Shaping a nanobody against a ProQ/FinO domain

This site poses a problem of mixed chemistry: its largely helical surface sets charged and polar groups beside aromatic and aliphatic ones, and a binder must cover the greasy parts without stranding hydrogen-bonding groups. The target was the ProQ/FinO domain-containing protein of Rhizobium sp. MHM7A, and the binder was a 116-residue nanobody. All structures and binding effects here were computed, not measured, and may be mistaken.

Target sequence: MRRSSLAWRRRMAKRLGQQDREAVLDFHKLLAKNHPQTFSDPASPVARLAPLKVGIHRDLCEKYPDVSKKTIRNFVNGYVYHPAYLRLTAVAQTNRIDLEGQVSGVVTEEQAQHSLALMEKHAAERKARQQSKSA

Starting nanobody: EVQLVESGGGLVQAGGSLGLSCSASGLTSGYYNMGWYRQAPGKQREFVARIITERNIKYADTVKGRFTISRDNAKNTVYLQMNSLKPEDTAVYYCSSFDQIDGEYWGQGTLVTVSS

Co-folded model of the target and the binder:
């Protein structure tokens, strides 16, 4: 487990209540089992991620109607904005994949700039926390 | 789903000021890019301003120094303060938003008319 990844996971955990975190983890494990070329195993330290199809949460809602829309939204939000995923989407023209592992679109230049801006913000937040702990 | 609602449009004299706002509802995350585009009669829609983070703001050259984009994350609202308005700024102004999950959304637009 990398040090920056641990700090990010602790911040993510603070944003969701315990029941919501458990539901997201259960769903993540299900998706990694059923769609291993699309979603990484939550226990794995190595992500095998490609950028996801824009709007994949709608496909998930359709395929998993017994899973609440809140859980699906929470999962996708946490997965897509994880630092490791942002690094993938910071490269324009990278292929996106759907639930079946098929190419479905690319990362546009605007989307890459969005990811780069978020990565810059997260790096500044890490630096500020480290400085306040030193003070 | 995500809805963007613009307000603040109207008629203003050249040299005047006008503030636009755009309220977003139905957002799935706090990481939305928000921005403004405009379309004058007979012209293509053009970029005006975009905010991703407080440190990542971009303006069209034609509005730099006159327009200011800002946002209130607690209200999920983006603002466009327009100063030193010119007749060339007459257009329908559209709020936009996108993220890595949902893609792109557009508001219905608000008309700004700048009279000479």
């Amino acid at each position: 487990m990398r040090r920056s990844s641990l700090a990010w996971r602790r911040r993510m955990a603070k944003r969701l209540g315990q029941q919501d975190r458990e539901a997201v983890l259960d769903f993540h494990k299900l998706l990694a089992k059923n769609h291993p070329q699309t979603f990484s195993d939550p226990a794995s330290p190595v992500a095998r991620l490609a950028p996801l199809k824009v709007g994949i949460h709608r496909d998930l809602c359709e395929k998993y109607p017994d899973v609440s829309k809140k859980t699906i939204r929470n999962f996708v939000n946490g997965y897509v904005y994880h630092p490791a995923y942002l690094r993938l989407t910071a490269v324009a023209q990278t292929n996106r994949i759907d639930l079946e592992g098929q190419v479905s679109g690319v990362v546009t230049e605007e989307q890459a700039q969005h990811s780069l801006a978020l990565m810059e913000k997260h790096a500044a937040e890490r630096k500020a926390r480290q400085q306040s702990k030193s003070a | 789903e995500v809805q963007l609602v613009e307000s603040g449009g109207g008629l203003v004299q050249a040299g005047g000021s006008l503030g636009l706002s755009c309220s977003a509802s139905g957002l799935t995350s706090g990481y939305y890019n928000m921005g403004w585009y405009r379309q004058a009669p007979g012209k293509q829609r053009e970029f005006v301003a975009r905010i991703i983070t407080e440190r990542n703001i971009k303006y069209a050259d034609t509005v730099k120094g006159r327009f200011t984009i800002s946002r209130d994350n607690a209200k999920n609202t983006v603002y466009l303060q327009m100063n030193s308005l010119k007749p060339e700024d007459t257009a329908v102004y559209y709020c936009s938003s996108f993220d890595q999950i949902d893609g792109e959304y557009w508001g219905q637009g608000t008309l700004v008319t700048v009279s000479s």

Numbering runs sequentially along each chain and follows no antibody scheme. Every replacement was made in the binder, on the running best, which was initially the starting design.

The first variant was Y32L+D99W+I101W. Binder Tyr32 and Asp99 only grazed the target, while Ile101 lay against target His57, Val76, Asn77, Val80 and Tyr81. When these replacements were introduced, the predicted complex was weaker. Trp101 kept a backbone hydrogen bond to target Gly55 but left Asn77 and Tyr81, and binder Gln100 lost hydrogen bonds. The bulky indoles may have distorted CDR3.

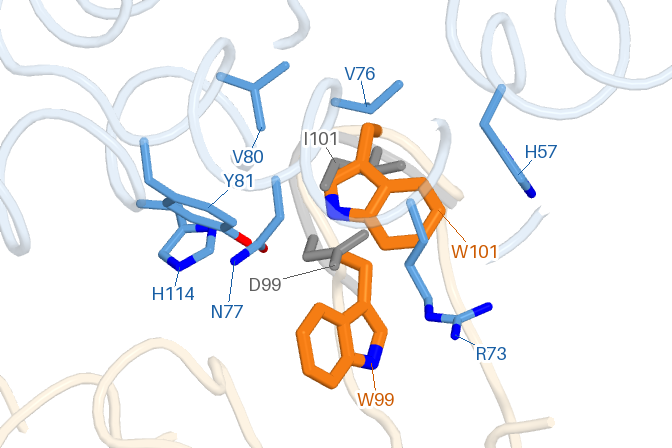
I101W and D99W, with old side chains gray, new ones orange, and target residues including His57, Val80 and Tyr81 blue. In every panel, a dashed line is a polar contact in that particular model; the text goes by what most predictions agree on, which may be fewer bonds.

Y31F+T53G altered binder Tyr31, which touched target Tyr81 and Leu118 and made a backbone hydrogen bond to His114, and binder Thr53, which rested on target Lys121. This form was predicted to grip less tightly. Neither new residue held a steady contact, though the effects of removing the hydroxyl and trimming the threonine could not be separated.

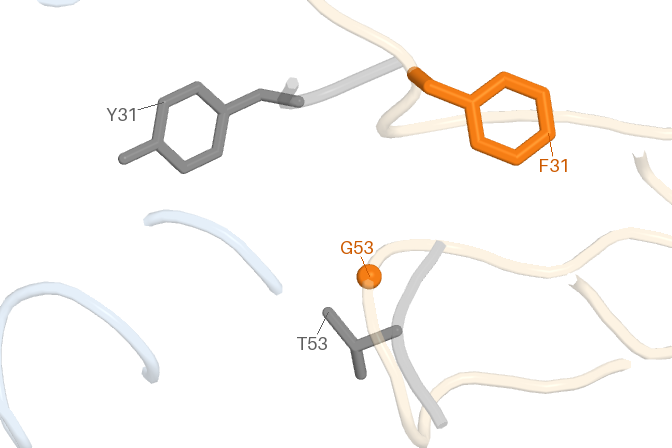
Y31F and T53G, with the old binder laid onto the new pose and no target residue near enough to draw.

Y31H+N33T changed the same tyrosine along with binder Asn33, which merely brushed target His114. The pair greatly strengthened predicted binding and became the running best. His31 still packed against target Tyr81 and Leu118, with backbone hydrogen bonds to Tyr81 and His114, and Thr33 hydrogen-bonded to target His114. A better polar fit there plausibly outweighed the bonds lost in CDR3.

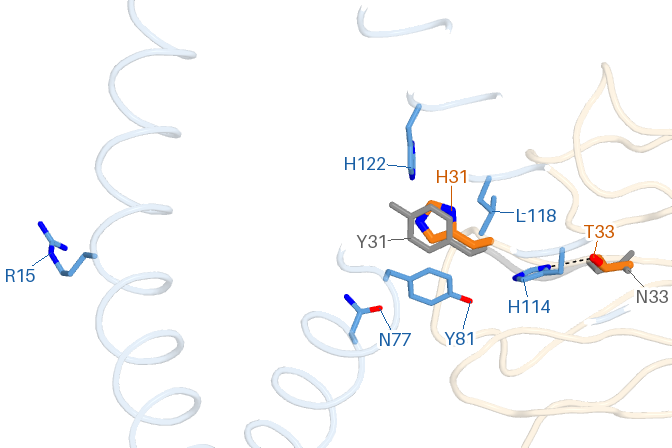
Y31H and N33T beside target Tyr81, His114 and Leu118.

In G30N+Q100L, binder Gly30 had no steady partner, while Gln100 touched target Val80, Tyr81 and His114 and hydrogen-bonded to Thr89 and Ser115. With both introduced, the modelled complex was about as tight, so neither was kept. Asn30 bonded to target Asn77, and Leu100 extended its packing to target Tyr85 and Gln111. These gains may have just offset the glutamine's lost hydrogen bonds.

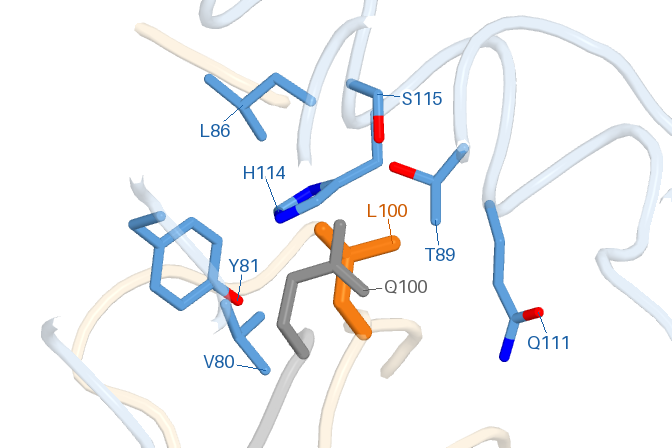
Q100L among target Val80, Tyr81, Gln111 and His114.

H31Y+T33N+F98Y restored the original CDR1 residues around target Tyr81 and His114 and changed binder Phe98, which lay on target Gln111 and His114. This form was expected to hold the target less tightly. Tyr98 packed as phenylalanine had, but Asn33 lacked the threonine's hydrogen bond, a likely part of the cost.

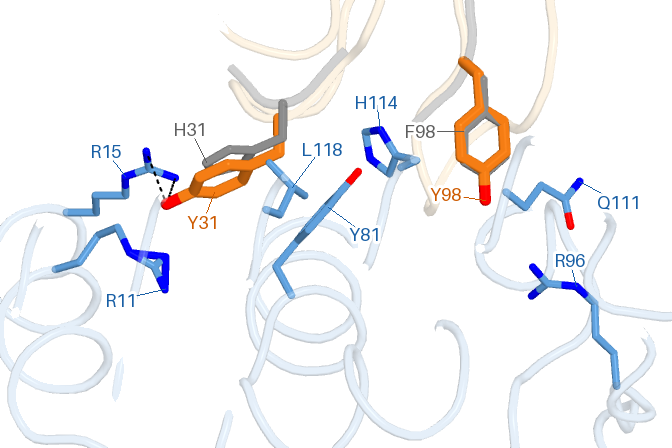
H31Y and F98Y near target Tyr81, Gln111, His114 and Leu118.

S29L+H31F replaced binder Ser29, which skimmed target Asn77 and Tyr81, and His31, which sat against target Tyr81 and Leu118. The pair weakened computed binding. Leu29 packed against target Asn77, and Phe31 kept the histidine's contacts while adding target Trp8, so the contacts did not explain the loss.

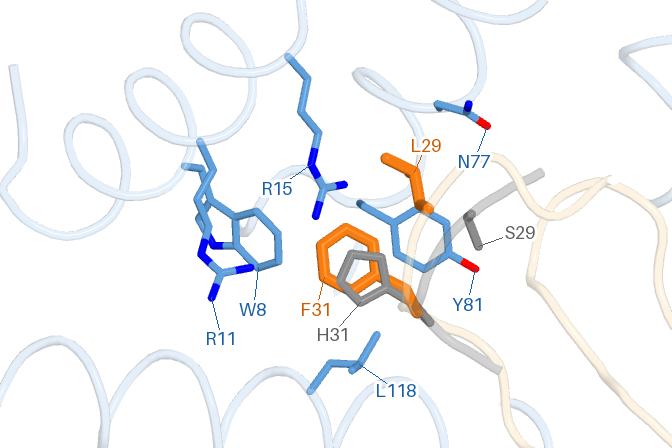
H31F and S29L with target Trp8, Asn77, Tyr81 and Leu118.

Before I52L+G103L, binder Ile52 nestled against target Gln113, His114 and Ala117, and Gly103 scarcely reached target Val54. With the replacements in place, the predicted complex was much weaker. Leu52 shifted to target Ala117 and Leu118, while Leu103 made only glancing contacts. Isoleucine's branching probably suited this helix better, although losing glycine's flexibility could also have mattered.

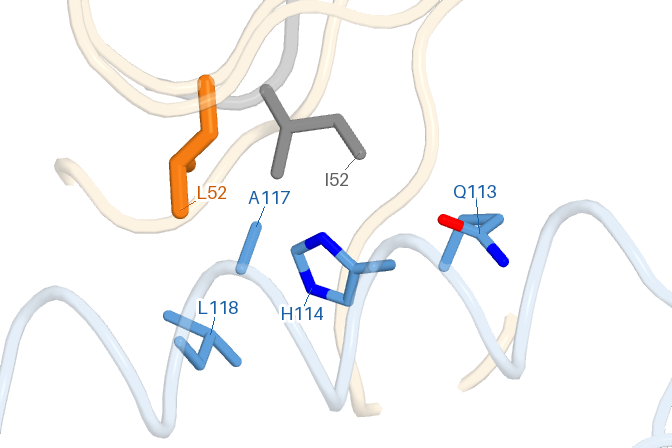
I52L against target Gln113, His114, Ala117 and Leu118.

R50T+N56D involved binder Arg50, salt-bridged to target Glu110, and Asn56, resting on target Ala117. This form was predicted to grip far less tightly. Thr50 had no lasting contact, Asp56 sat near target Glu120, and binder Thr53 lost its packing. Removing a positive charge and adding a negative one likely suited this acidic stretch poorly.

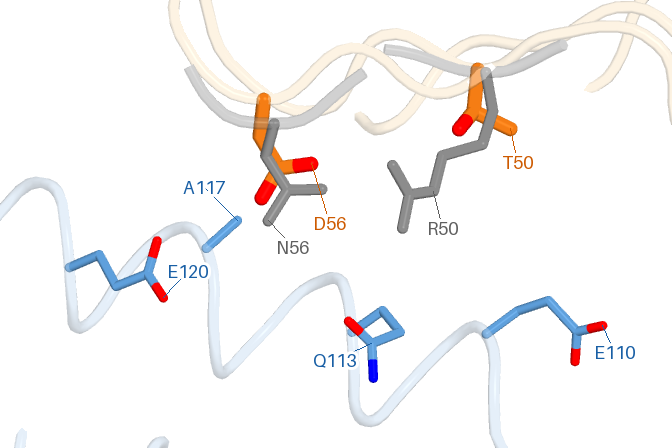
N56D and R50T with target Glu110, Ala117 and Glu120.

In S29T+T53A+D102L, binder Thr53 had leaned on target Ala117 and Lys121, whereas Ser29 and Asp102 were marginal contacts. The combination sharply weakened modelled binding. Ala53 hardly reached target Lys121, and the other positions stayed marginal, making lost CDR2 packing a plausible but unisolated cause.

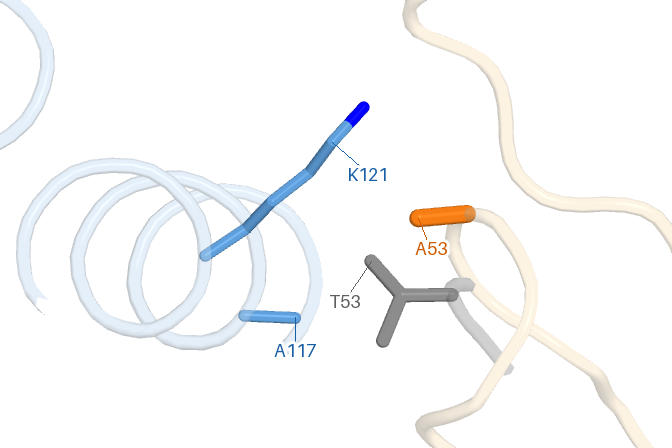
T53A beside target Ala117 and Lys121.

R55K+F98K changed binder Arg55, which had no steady contact, and Phe98, on target Gln111 and His114. With both lysines introduced, the computed complex was weaker. Lys98 formed a salt bridge to target Glu110 while binder Arg50 lost its own, so ring packing was apparently surrendered for a mere exchange of charge partners.

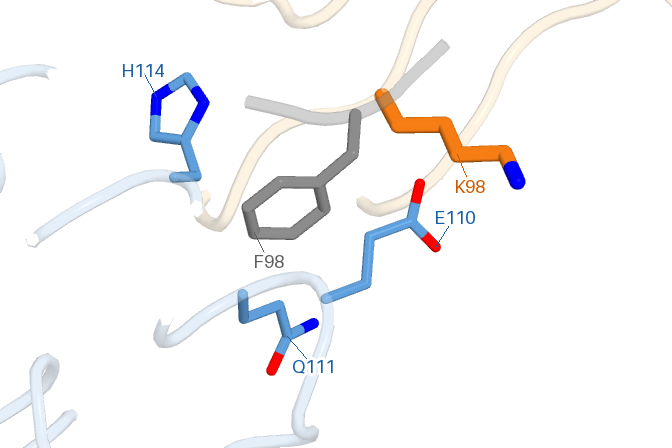
F98K near target Glu110, Gln111 and His114.

S29F+Y32F+R55K affected peripheral binder residues: Ser29 grazed target Asn77 and Tyr81, Tyr32 grazed target His114, and Arg55 was unengaged. This form had a looser predicted grip. None of the new side chains gained a firm contact, and CDR3 contacts shifted, suggesting an indirect effect.

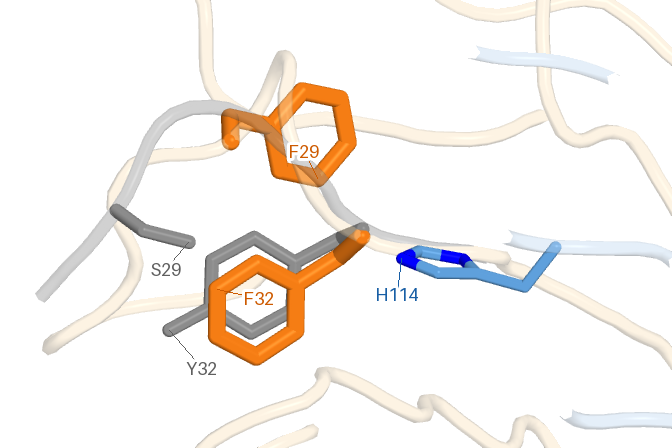
S29F and Y32F with target His114, the old binder laid onto the new pose.

G30N+F98Q+Q100L replaced the binder's unengaged Gly30, Phe98 on target Gln111 and His114, and Gln100 on target Val80, Tyr81 and His114. Together they strengthened predicted binding and were carried forward. Asn30 hydrogen-bonded to target Arg73 and Asn77, Leu100 added packing on target Tyr85 and a backbone bond to Arg96, and Gln98 touched target Glu110 and hydrogen-bonded to Gln111. Since G30N+Q100L had been neutral, F98Q made the difference in this background, perhaps by matching an amide to a polar patch. Binder Arg50 lost its salt bridge, which therefore seemed dispensable here.

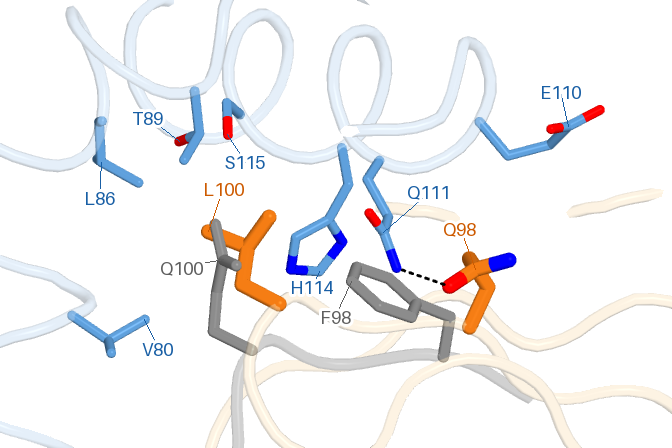
Q100L and F98Q among target Val80, Glu110, Gln111 and His114.

I52A+Q98V+D102V altered binder Ile52 on target Gln113, His114 and Ala117, Gln98 on target Glu110 and Gln111, and Asp102, which brushed target Val54. When they were introduced, the modelled complex was far weaker. Ala52 barely reached the helix, Val98 packed without a hydrogen bond, and Val102 stayed peripheral. Losing the isoleucine's bulk and the glutamine's amide probably both contributed.

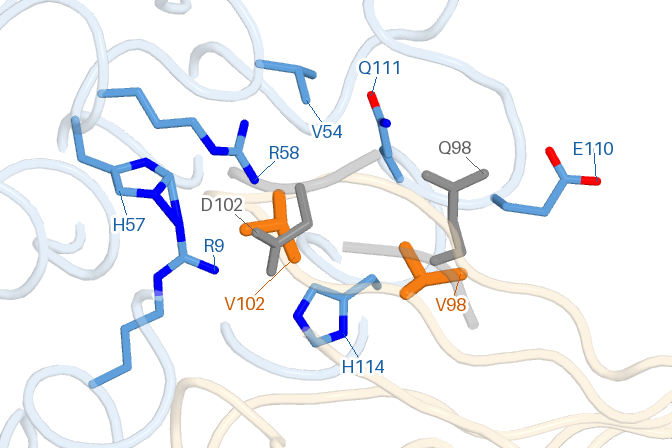
Q98V and D102V with target Val54, His57, Glu110 and Gln111.

N30Q+Y32V changed binder Asn30, bonded to target Arg73 and Asn77, and Tyr32, lightly touching target His114. This form was predicted to grip more tightly and became the running best. Gln30 kept the packing and backbone bond to target Asn77 but lost the side-chain bonds, and Val32 remained marginal. The contacts offered no clear reason for the gain.

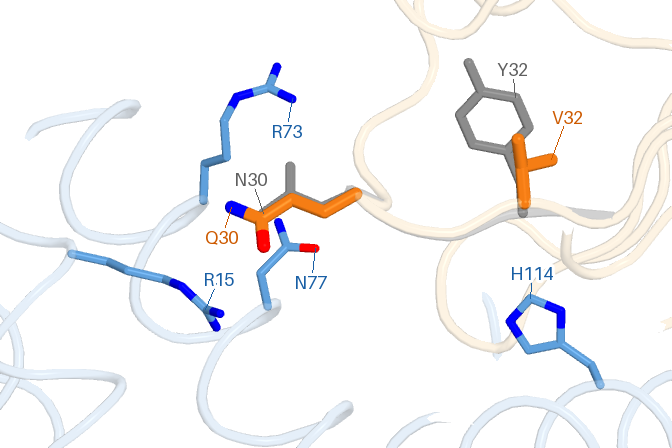
N30Q and Y32V near target Arg73, Asn77 and His114.

S29I+N56G replaced binder Ser29, by now hydrogen-bonded to target Tyr81, and Asn56, on target Ala117. The pair greatly weakened predicted binding. The variant could not be placed reliably on the target, so blaming the loss of either contact would be conjecture.

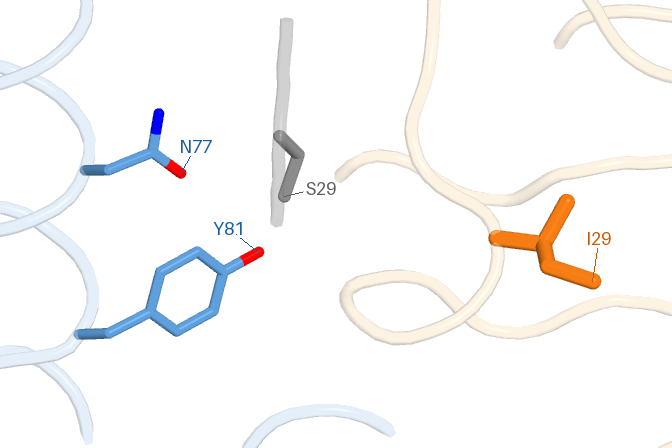
S29I with target Asn77 and Tyr81, the variant laid onto the earlier design's pose.

The best design overall carried G30Q+H31 from Y31H, together with Y32V+N33T+F98Q+Q100L. It was predicted to bind far better than the start, with a confidently modelled interface.

Final nanobody: EVQLVESGGGLVQAGGSLGLSCSASGLTSQHVTMGWYRQAPGKQREFVARIITERNIKYADTVKGRFTISRDNAKNTVYLQMNSLKPEDTAVYYCSSQDLIDGEYWGQGTLVTVSS

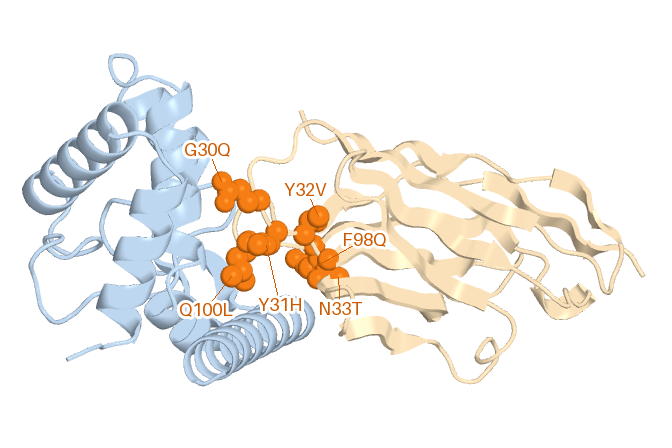
The whole final complex, with the target pale blue, the binder pale orange and side chains that differ from the start as orange spheres.

The predictions favored a binder engaging through all three loops. In CDR1, that meant backbone bonds to target Arg73 and Asn77, Ser29 and His31 against target Tyr81, and the Thr33 hydroxyl at target His114, with Gln30 and Val32 favored as a pair. In CDR2, they favored keeping branched Ile52 and Thr53 and neutral Asn56 along the target helix from Gln113 to Lys121. In CDR3, they favored polar Gln98 at target Gln111, together with aliphatic Leu100 and Ile101 around target Val80.

Because replacements came in groups, the warnings are less certain for any single position. The predictions disfavored variants that shrank or reshaped the CDR2 contacts, put an acid near target Glu120, placed tryptophans in CDR3, or gave the binder phenylalanine at 31, lysine at 98 or a larger residue at 29.